Client: A phenylalanine on a strand is the landmark of this site, on a fibronectin type-III domain of human receptor-type tyrosine-protein phosphatase beta.

The target sequence is: KIQNLHCRPQNSTAIACSWIPPDSDFDGYSIECRKMDTQEVEFSRKLEKEKSLLNIMMLVPHKRYLVSIKVQSAGMTSEVVEDSTITMIDRP

My starting minibinder, 80 residues long, is: SLPMMILREIMKVDRYIDKLRKEGPTKKNRRKIAELQKAKAEVINRVNEKMDKGDYKGLEAFLQRMLNILKDALAKAKSS

Co-folded model of the target and the binder:
Amino acid sequence: KIQNLHCRPQNSTAIACSWIPPDSDFDGYSIECRKMDTQEVEFSRKLEKEKSLLNIMMLVPHKRYLVSIKVQSAGMTSEVVEDSTITMIDRP
Amino acid sequence: SLPMMILREIMKVDRYIDKLRKEGPTKKNRRKIAELQKAKAEVINRVNEKMDKGDYKGLEAFLQRMLNILKDALAKAKSS
Repeated sequence: KIQNLHCRPQNSTAIACSWIPPDSDFDGYSIECRKMDTQEVEFSRKLEKEKSLLNIMMLVPHKRYLVSIKVQSAGMTSEVVEDSTITMIDRP
Repeated sequence: SLPMMILREIMKVDRYIDKLRKEGPTKKNRRKIAELQKAKAEVINRVNEKMDKGDYKGLEAFLQRMLNILKDALAKAKSS
């Protein structure tokens, strides 16, 4: 599984997440971003194993999002690692 | 700017979904909500993918298409 998943707001409409890749062989990541209050999936993507940073844009201001990351390896999936953060308040 | 217009349209979609949920869980409203969620997810995924690749060729036209997807989905939901 990944280590040190940390998500933080970039601005009112974007968040950034970083992590440390697993120490074992793996094929890549399966990533999901959901609105915390409704559990609705806003973003779902697979990412190459070389990546350890993800930017997510087009999010609603002042909303808590839950980011879930699984490592995929040879038909096996890792335990889900999750972190949440709140987008910044929209400023006029 | 087109990115801000897309965000505003996403927020309109979310507000309309909330309205449909308050009206109750009819078959019609569940269908409308599902279609709106699908359109929103498509736009968010495609914009994020485009930016990840760093492919800015034709970005204005691409963003306009994304905005139109949202506007069309919202108009359809309101008219049906």

How should I read your verdicts?

Consultant: Every structure and outcome here is a prediction, with no measured affinity behind it. Each mutant is compared with the template, meaning the best design so far, and changes are always in the binder. The first template is your starting design, which has no reliable placement on the target.

Client: What does N48F do, in helix 2?

Consultant: With the placement uncertain, N48 has no known partners. The mutant ranks lower. It has no dependable binding position either, so contacts cannot explain why an aromatic ring fares worse than a small amide.

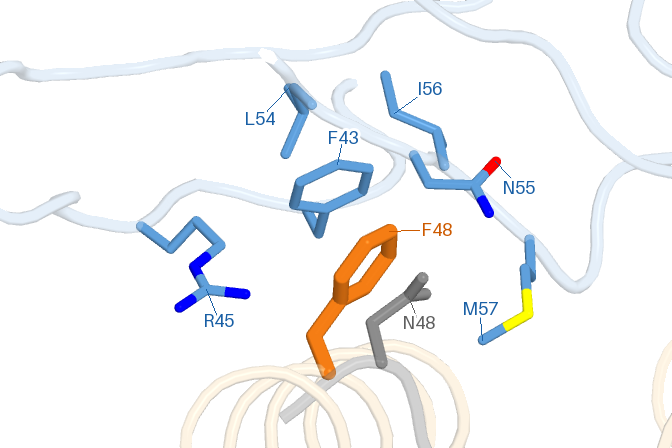
N48F is shown with target F43, R45, L54, N55, I56 and M57, with the old side chain gray, the new one orange and target residues blue. The close-ups each come from a single predicted structure, whose polar contacts are dashed; the description keeps to bonds found in a majority of the models.

Client: And E49D, next door?

Consultant: What E49 touches is equally unclear. The ranking stays about level, so the template stands. Aspartate keeps the negative charge on a shorter side chain, and the binder's position remains unresolved.

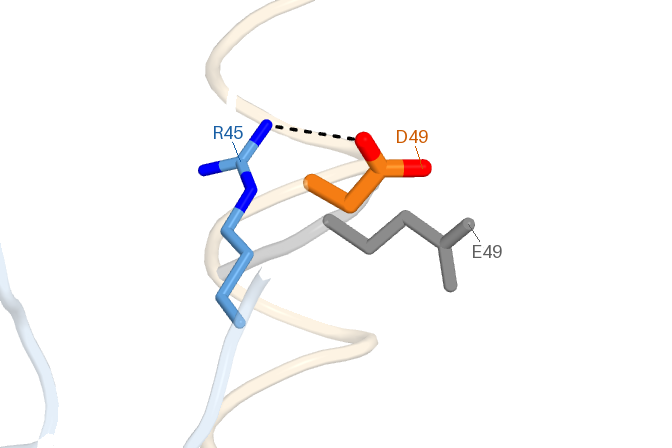
E49D is shown with target R45.

Client: How about I44K, also in helix 2?

Consultant: I44 has no contacts I can trust. This change is expected to reduce affinity. It trades a branched hydrocarbon for a flexible, charged chain, but without a settled complex I cannot locate the cost.

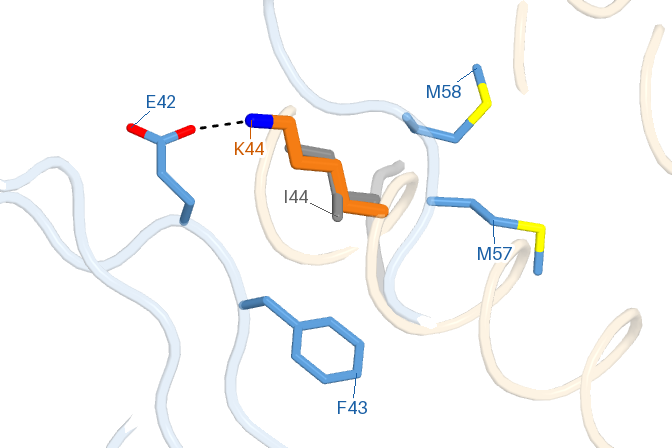
I44K appears with target E42, F43, M57 and M58.

Client: What if N48D+M51L go in together?

Consultant: Neither helix 2 residue has a defined partner in the template. The pair ranks lower. The binding position is still uncertain, and the effect of the new charge cannot be separated from that of the leucine.

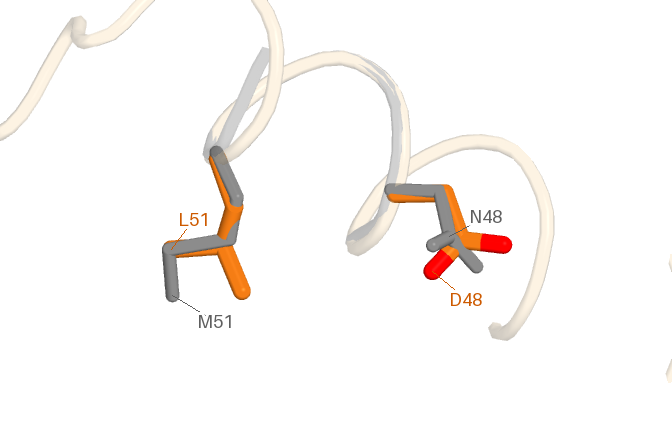
N48D+M51L is shown with the old binder laid onto the new pose and no target residue near enough to draw.

Client: And N48Q, which keeps the amide?

Consultant: Again, I cannot assign N48 any contacts. Glutamine ranks lower than asparagine. Its extra length may matter, but this mutant also lacks a reliable interface against which to check that idea.

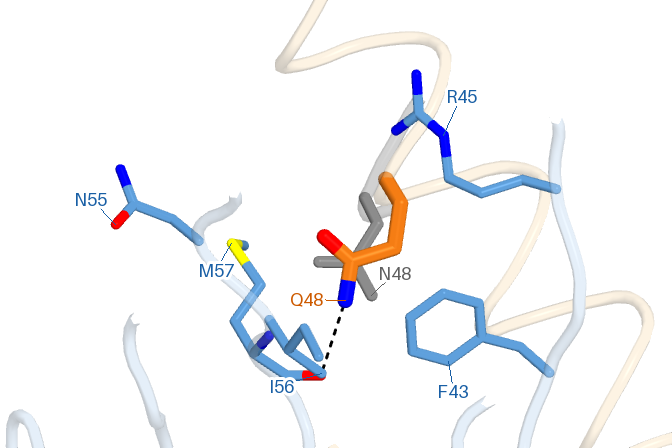
N48Q appears with target F43, R45, N55, I56 and M57.

Client: What happens with A41L?

Consultant: A41 offers only a methyl group from helix 2, with no established partner. The mutant ranks far higher and becomes the template. The binder now has a credible placement, with L41 resting against target V41, E42 and F43. The longer side chain probably reaches a surface that alanine cannot, helping to seat the helix.

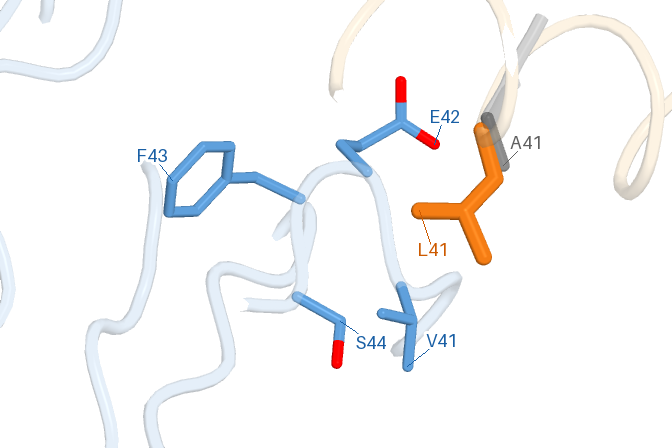
A41L is shown with target V41, E42, F43 and S44.

Client: Over in helix 1, what about L7V?

Consultant: L7 lies against target T13 and M58. Valine is expected to enhance affinity, and it is carried forward. It touches the same residues, while binder K40 gains contact with target E42. A smaller nonpolar group may let the helices settle more snugly.

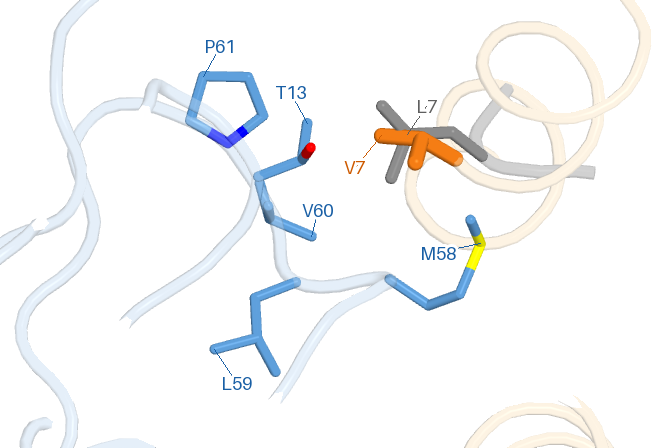
L7V appears with target T13, M58, L59, V60 and P61.

Client: How does I10K+I44T fare?

Consultant: I10, in helix 1, only grazes target M58 and V60, while binder I44 leans on target E42, F43 and M58. This mutant ranks higher, so both changes join the template.

K10 forms a salt bridge with target E42 and a hydrogen bond to the backbone of target M58. T44 keeps target E42 and F43 but leaves M58. Binder R21 and Q37 lose their bonds to target E40, and binder K40 no longer nestles against target E42. The lysine's polar bonds could outweigh those losses, though this pair alone cannot assign the credit.

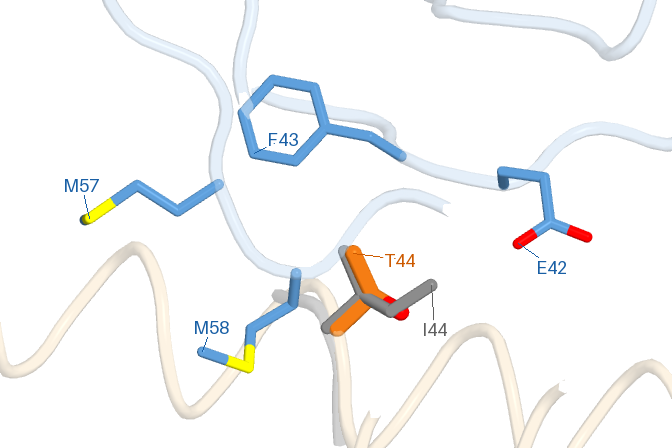
I44T is shown with target E42, F43, M57 and M58.

Client: What of D14L+N48W?

Consultant: D14, in helix 1, makes a salt bridge with target K35, close to the like charges of target E40 and E42. Binder N48 now sits against target F43 and M57 and hydrogen bonds to the latter's backbone. Together the changes are expected to reduce affinity sharply.

L14 merely brushes target K35, E40 and V60. W48 contacts target F43, R45, L47 and L54 and bonds to the backbone of target N55. Salt bridges shift elsewhere too, with binder R21 replacing binder K40 at target E40. Losing the links to target K35 and M57 may cost more than the broad ring gains, but either change could be responsible.

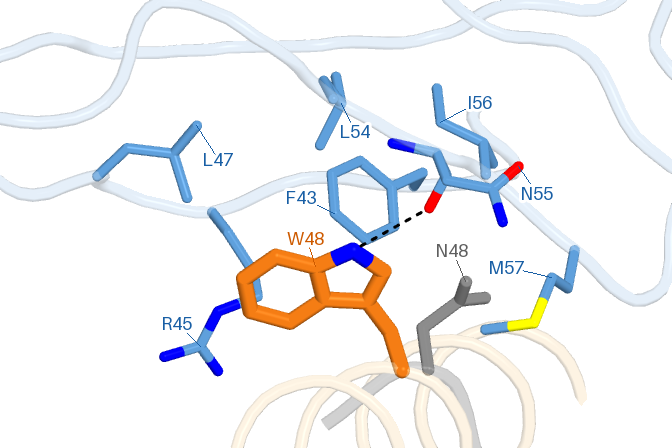
N48W appears with target F43, R45, L47, L54, N55, I56 and M57.

Client: Suppose K10I restores the isoleucine?

Consultant: K10 holds target E42 and the backbone of target M58. The reversal ranks far lower. I10 only skims target M58 and V60. Binder T44 exchanges its contacts with target E42 and F43 for a bond to the E42 backbone, and binder R21 pairs with target E40. Since threonine stays in place, this isolates the lysine, whose value likely lies in offering a positive, hydrogen-bonding tip to an acidic patch.

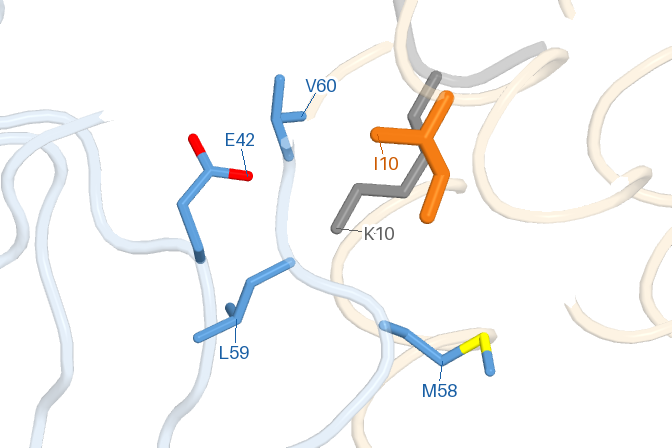
K10I is shown with target E42, M58, L59 and V60.

Client: And L41N+D52Q, both in helix 2?

Consultant: L41 covers target V41, E42 and F43, and binder D52 has a salt bridge with target R45. A large reduction in affinity is expected. N41 is left with a hydrogen bond to the backbone of target V41, while Q52 hydrogen bonds to target R45 and the backbone of target N55. Binder R21 and Q37 also gain bonds to target E40. These additions apparently fail to repay the lost nonpolar contact, the lost charge pair, or both.

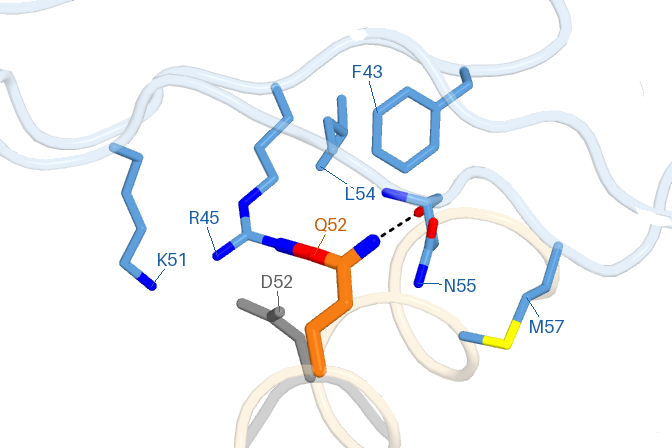
D52Q appears with target F43, R45, K51, L54, N55 and M57.

Client: Where does K40H land?

Consultant: K40, in helix 2, forms salt bridges with target E40 and E42, although the positive target K35 is close. It ranks lower with histidine there. H40 rests against target E42 without either bridge, even as binder R21 picks up target E40. Histidine is shorter and mostly neutral, so it probably suits these glutamates less well.

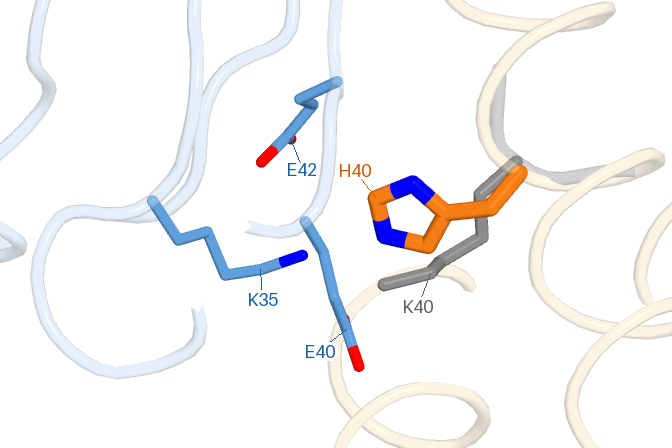
K40H is shown with target K35, E40 and E42.

Client: What about D14Y by itself?

Consultant: D14 pairs with target K35 while sitting near the acidic target E40 and E42. Tyrosine ranks far lower. Y14 touches target K35, E40, E42 and V60 and hydrogen bonds to E42, but the salt bridge is gone. Both this and the mutant containing D14L fit the inference that a small acid facing target K35 is worth more than added bulk.

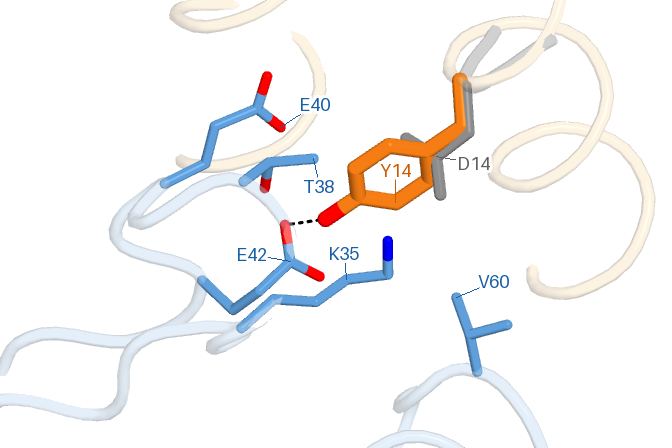
D14Y appears with target K35, T38, E40, E42 and V60.

Client: How does L41R compare?

Consultant: L41 lies across target V41, E42 and F43. Predicted affinity is essentially unchanged, and leucine stays in the template. R41 gives up target F43 but still lies along target V41 and E42, adding a hydrogen bond to the V41 backbone. Binder K40 loses its bridge to target E42. Arginine's long hydrocarbon stem may stand in for leucine, which the shorter alanine and asparagine would struggle to do.

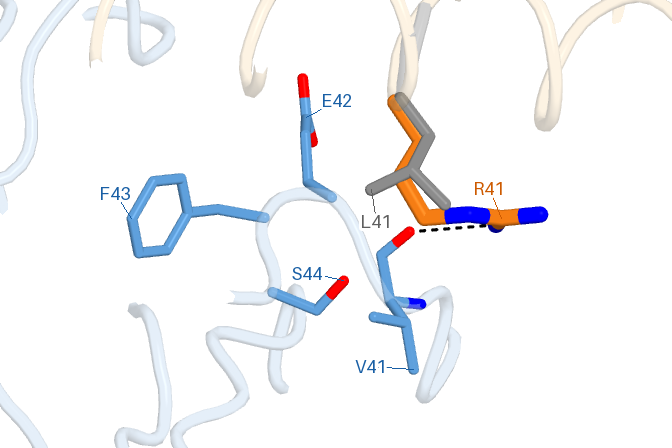
L41R is shown with target V41, E42, F43 and S44.

Client: What does V7E bring?

Consultant: V7 sits against target T13 and M58. Glutamate is expected to reduce affinity greatly. E7 keeps those neighbors, binder M11 loses target V60, and binder N45 and D52 gain contact with target S44 and R45 respectively. Those shifts hardly explain so large a drop. Partly burying a charge beside methionine is a plausible cost, one that valine and leucine avoid.

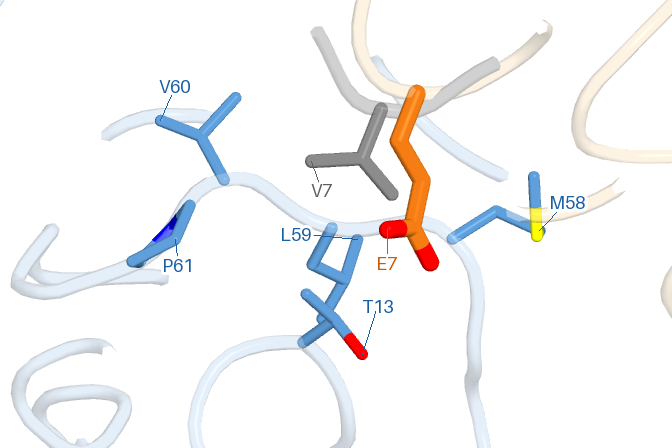
V7E appears with target T13, M58, L59, V60 and P61.

Client: And M11F, in helix 1?

Consultant: M11 rests on target V60. This mutant ranks lower. F11 makes only glancing contact with that valine, perhaps because a rigid ring cannot follow the loop's surface as flexible methionine can.

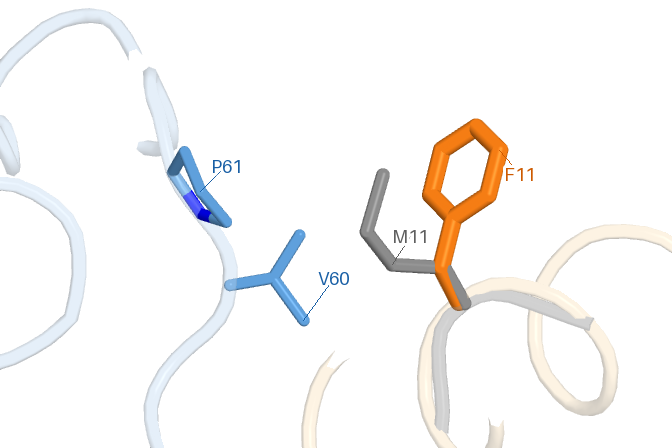
M11F is shown with target V60 and P61.

Client: What comes of I6F+K10D?

Consultant: I6, in helix 1, touches target M58, while binder K10 links target E42 and the M58 backbone. The pair ranks far lower, and the binder no longer has a trustworthy placement. Aspartate would probably repel target E42, consistent with the cost of removing lysine in K10I. The share due to phenylalanine is unknown.

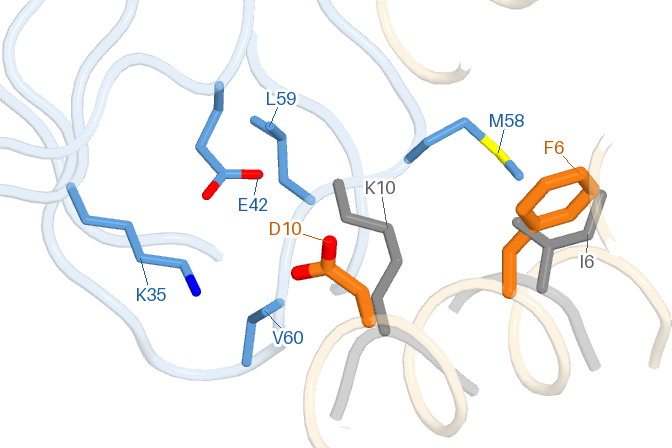
I6F+K10D appears with target K35, E42, M58, L59 and V60.

Client: Which design is best overall?

Consultant: The template carrying L7V+I10K+A41L+I44T ranks far higher than the start and has a confidently predicted interface.

Its sequence is: SLPMMIVREKMKVDRYIDKLRKEGPTKKNRRKIAELQKAKLEVTNRVNEKMDKGDYKGLEAFLQRMLNILKDALAKAKSS

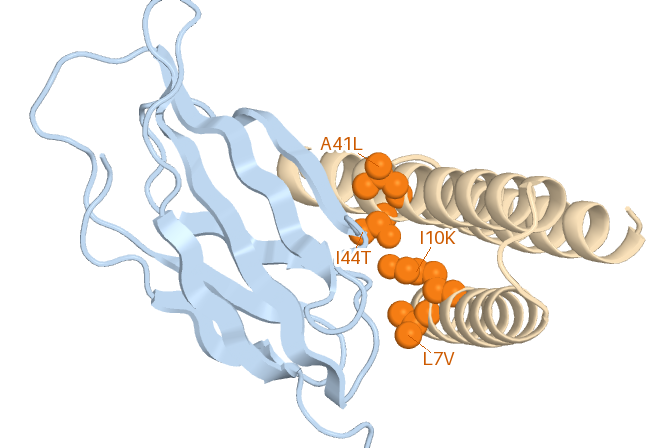
The whole final complex shows the target in pale blue and the binder in pale orange, with side chains that differ from the start as orange spheres.

Client: So what does this target want from a binder?

Consultant: The predictions favor two helices that combine nonpolar contact with matched charges. Binder position 41 needs enough length to lie along target V41 and E42, with leucine and arginine about equal. Compact, nonpolar valine suits binder position 7 beside target T13 and M58, and flexible methionine suits position 11 beside target V60.

For charges, they favor lysine at binder position 10 for target E42, lysine at 40 for target E40 and E42, and aspartate at 14 for target K35. Binder D52 pairs with target R45, though its separate value is uncertain.

Asparagine is preferred at binder position 48, where it meets target F43 and the backbone of target M57. Binder I6, T44, V47 and M51 complete the cover over target F43, M57 and M58, and binder N45 bonds to the backbone of target S44, but their individual contributions are unresolved.

The predictions argue against an acid at binder position 7, removing the charges at 10, 14 or 40, and aromatic rings at 11, 14 or 48, even where a ring touches more of the target.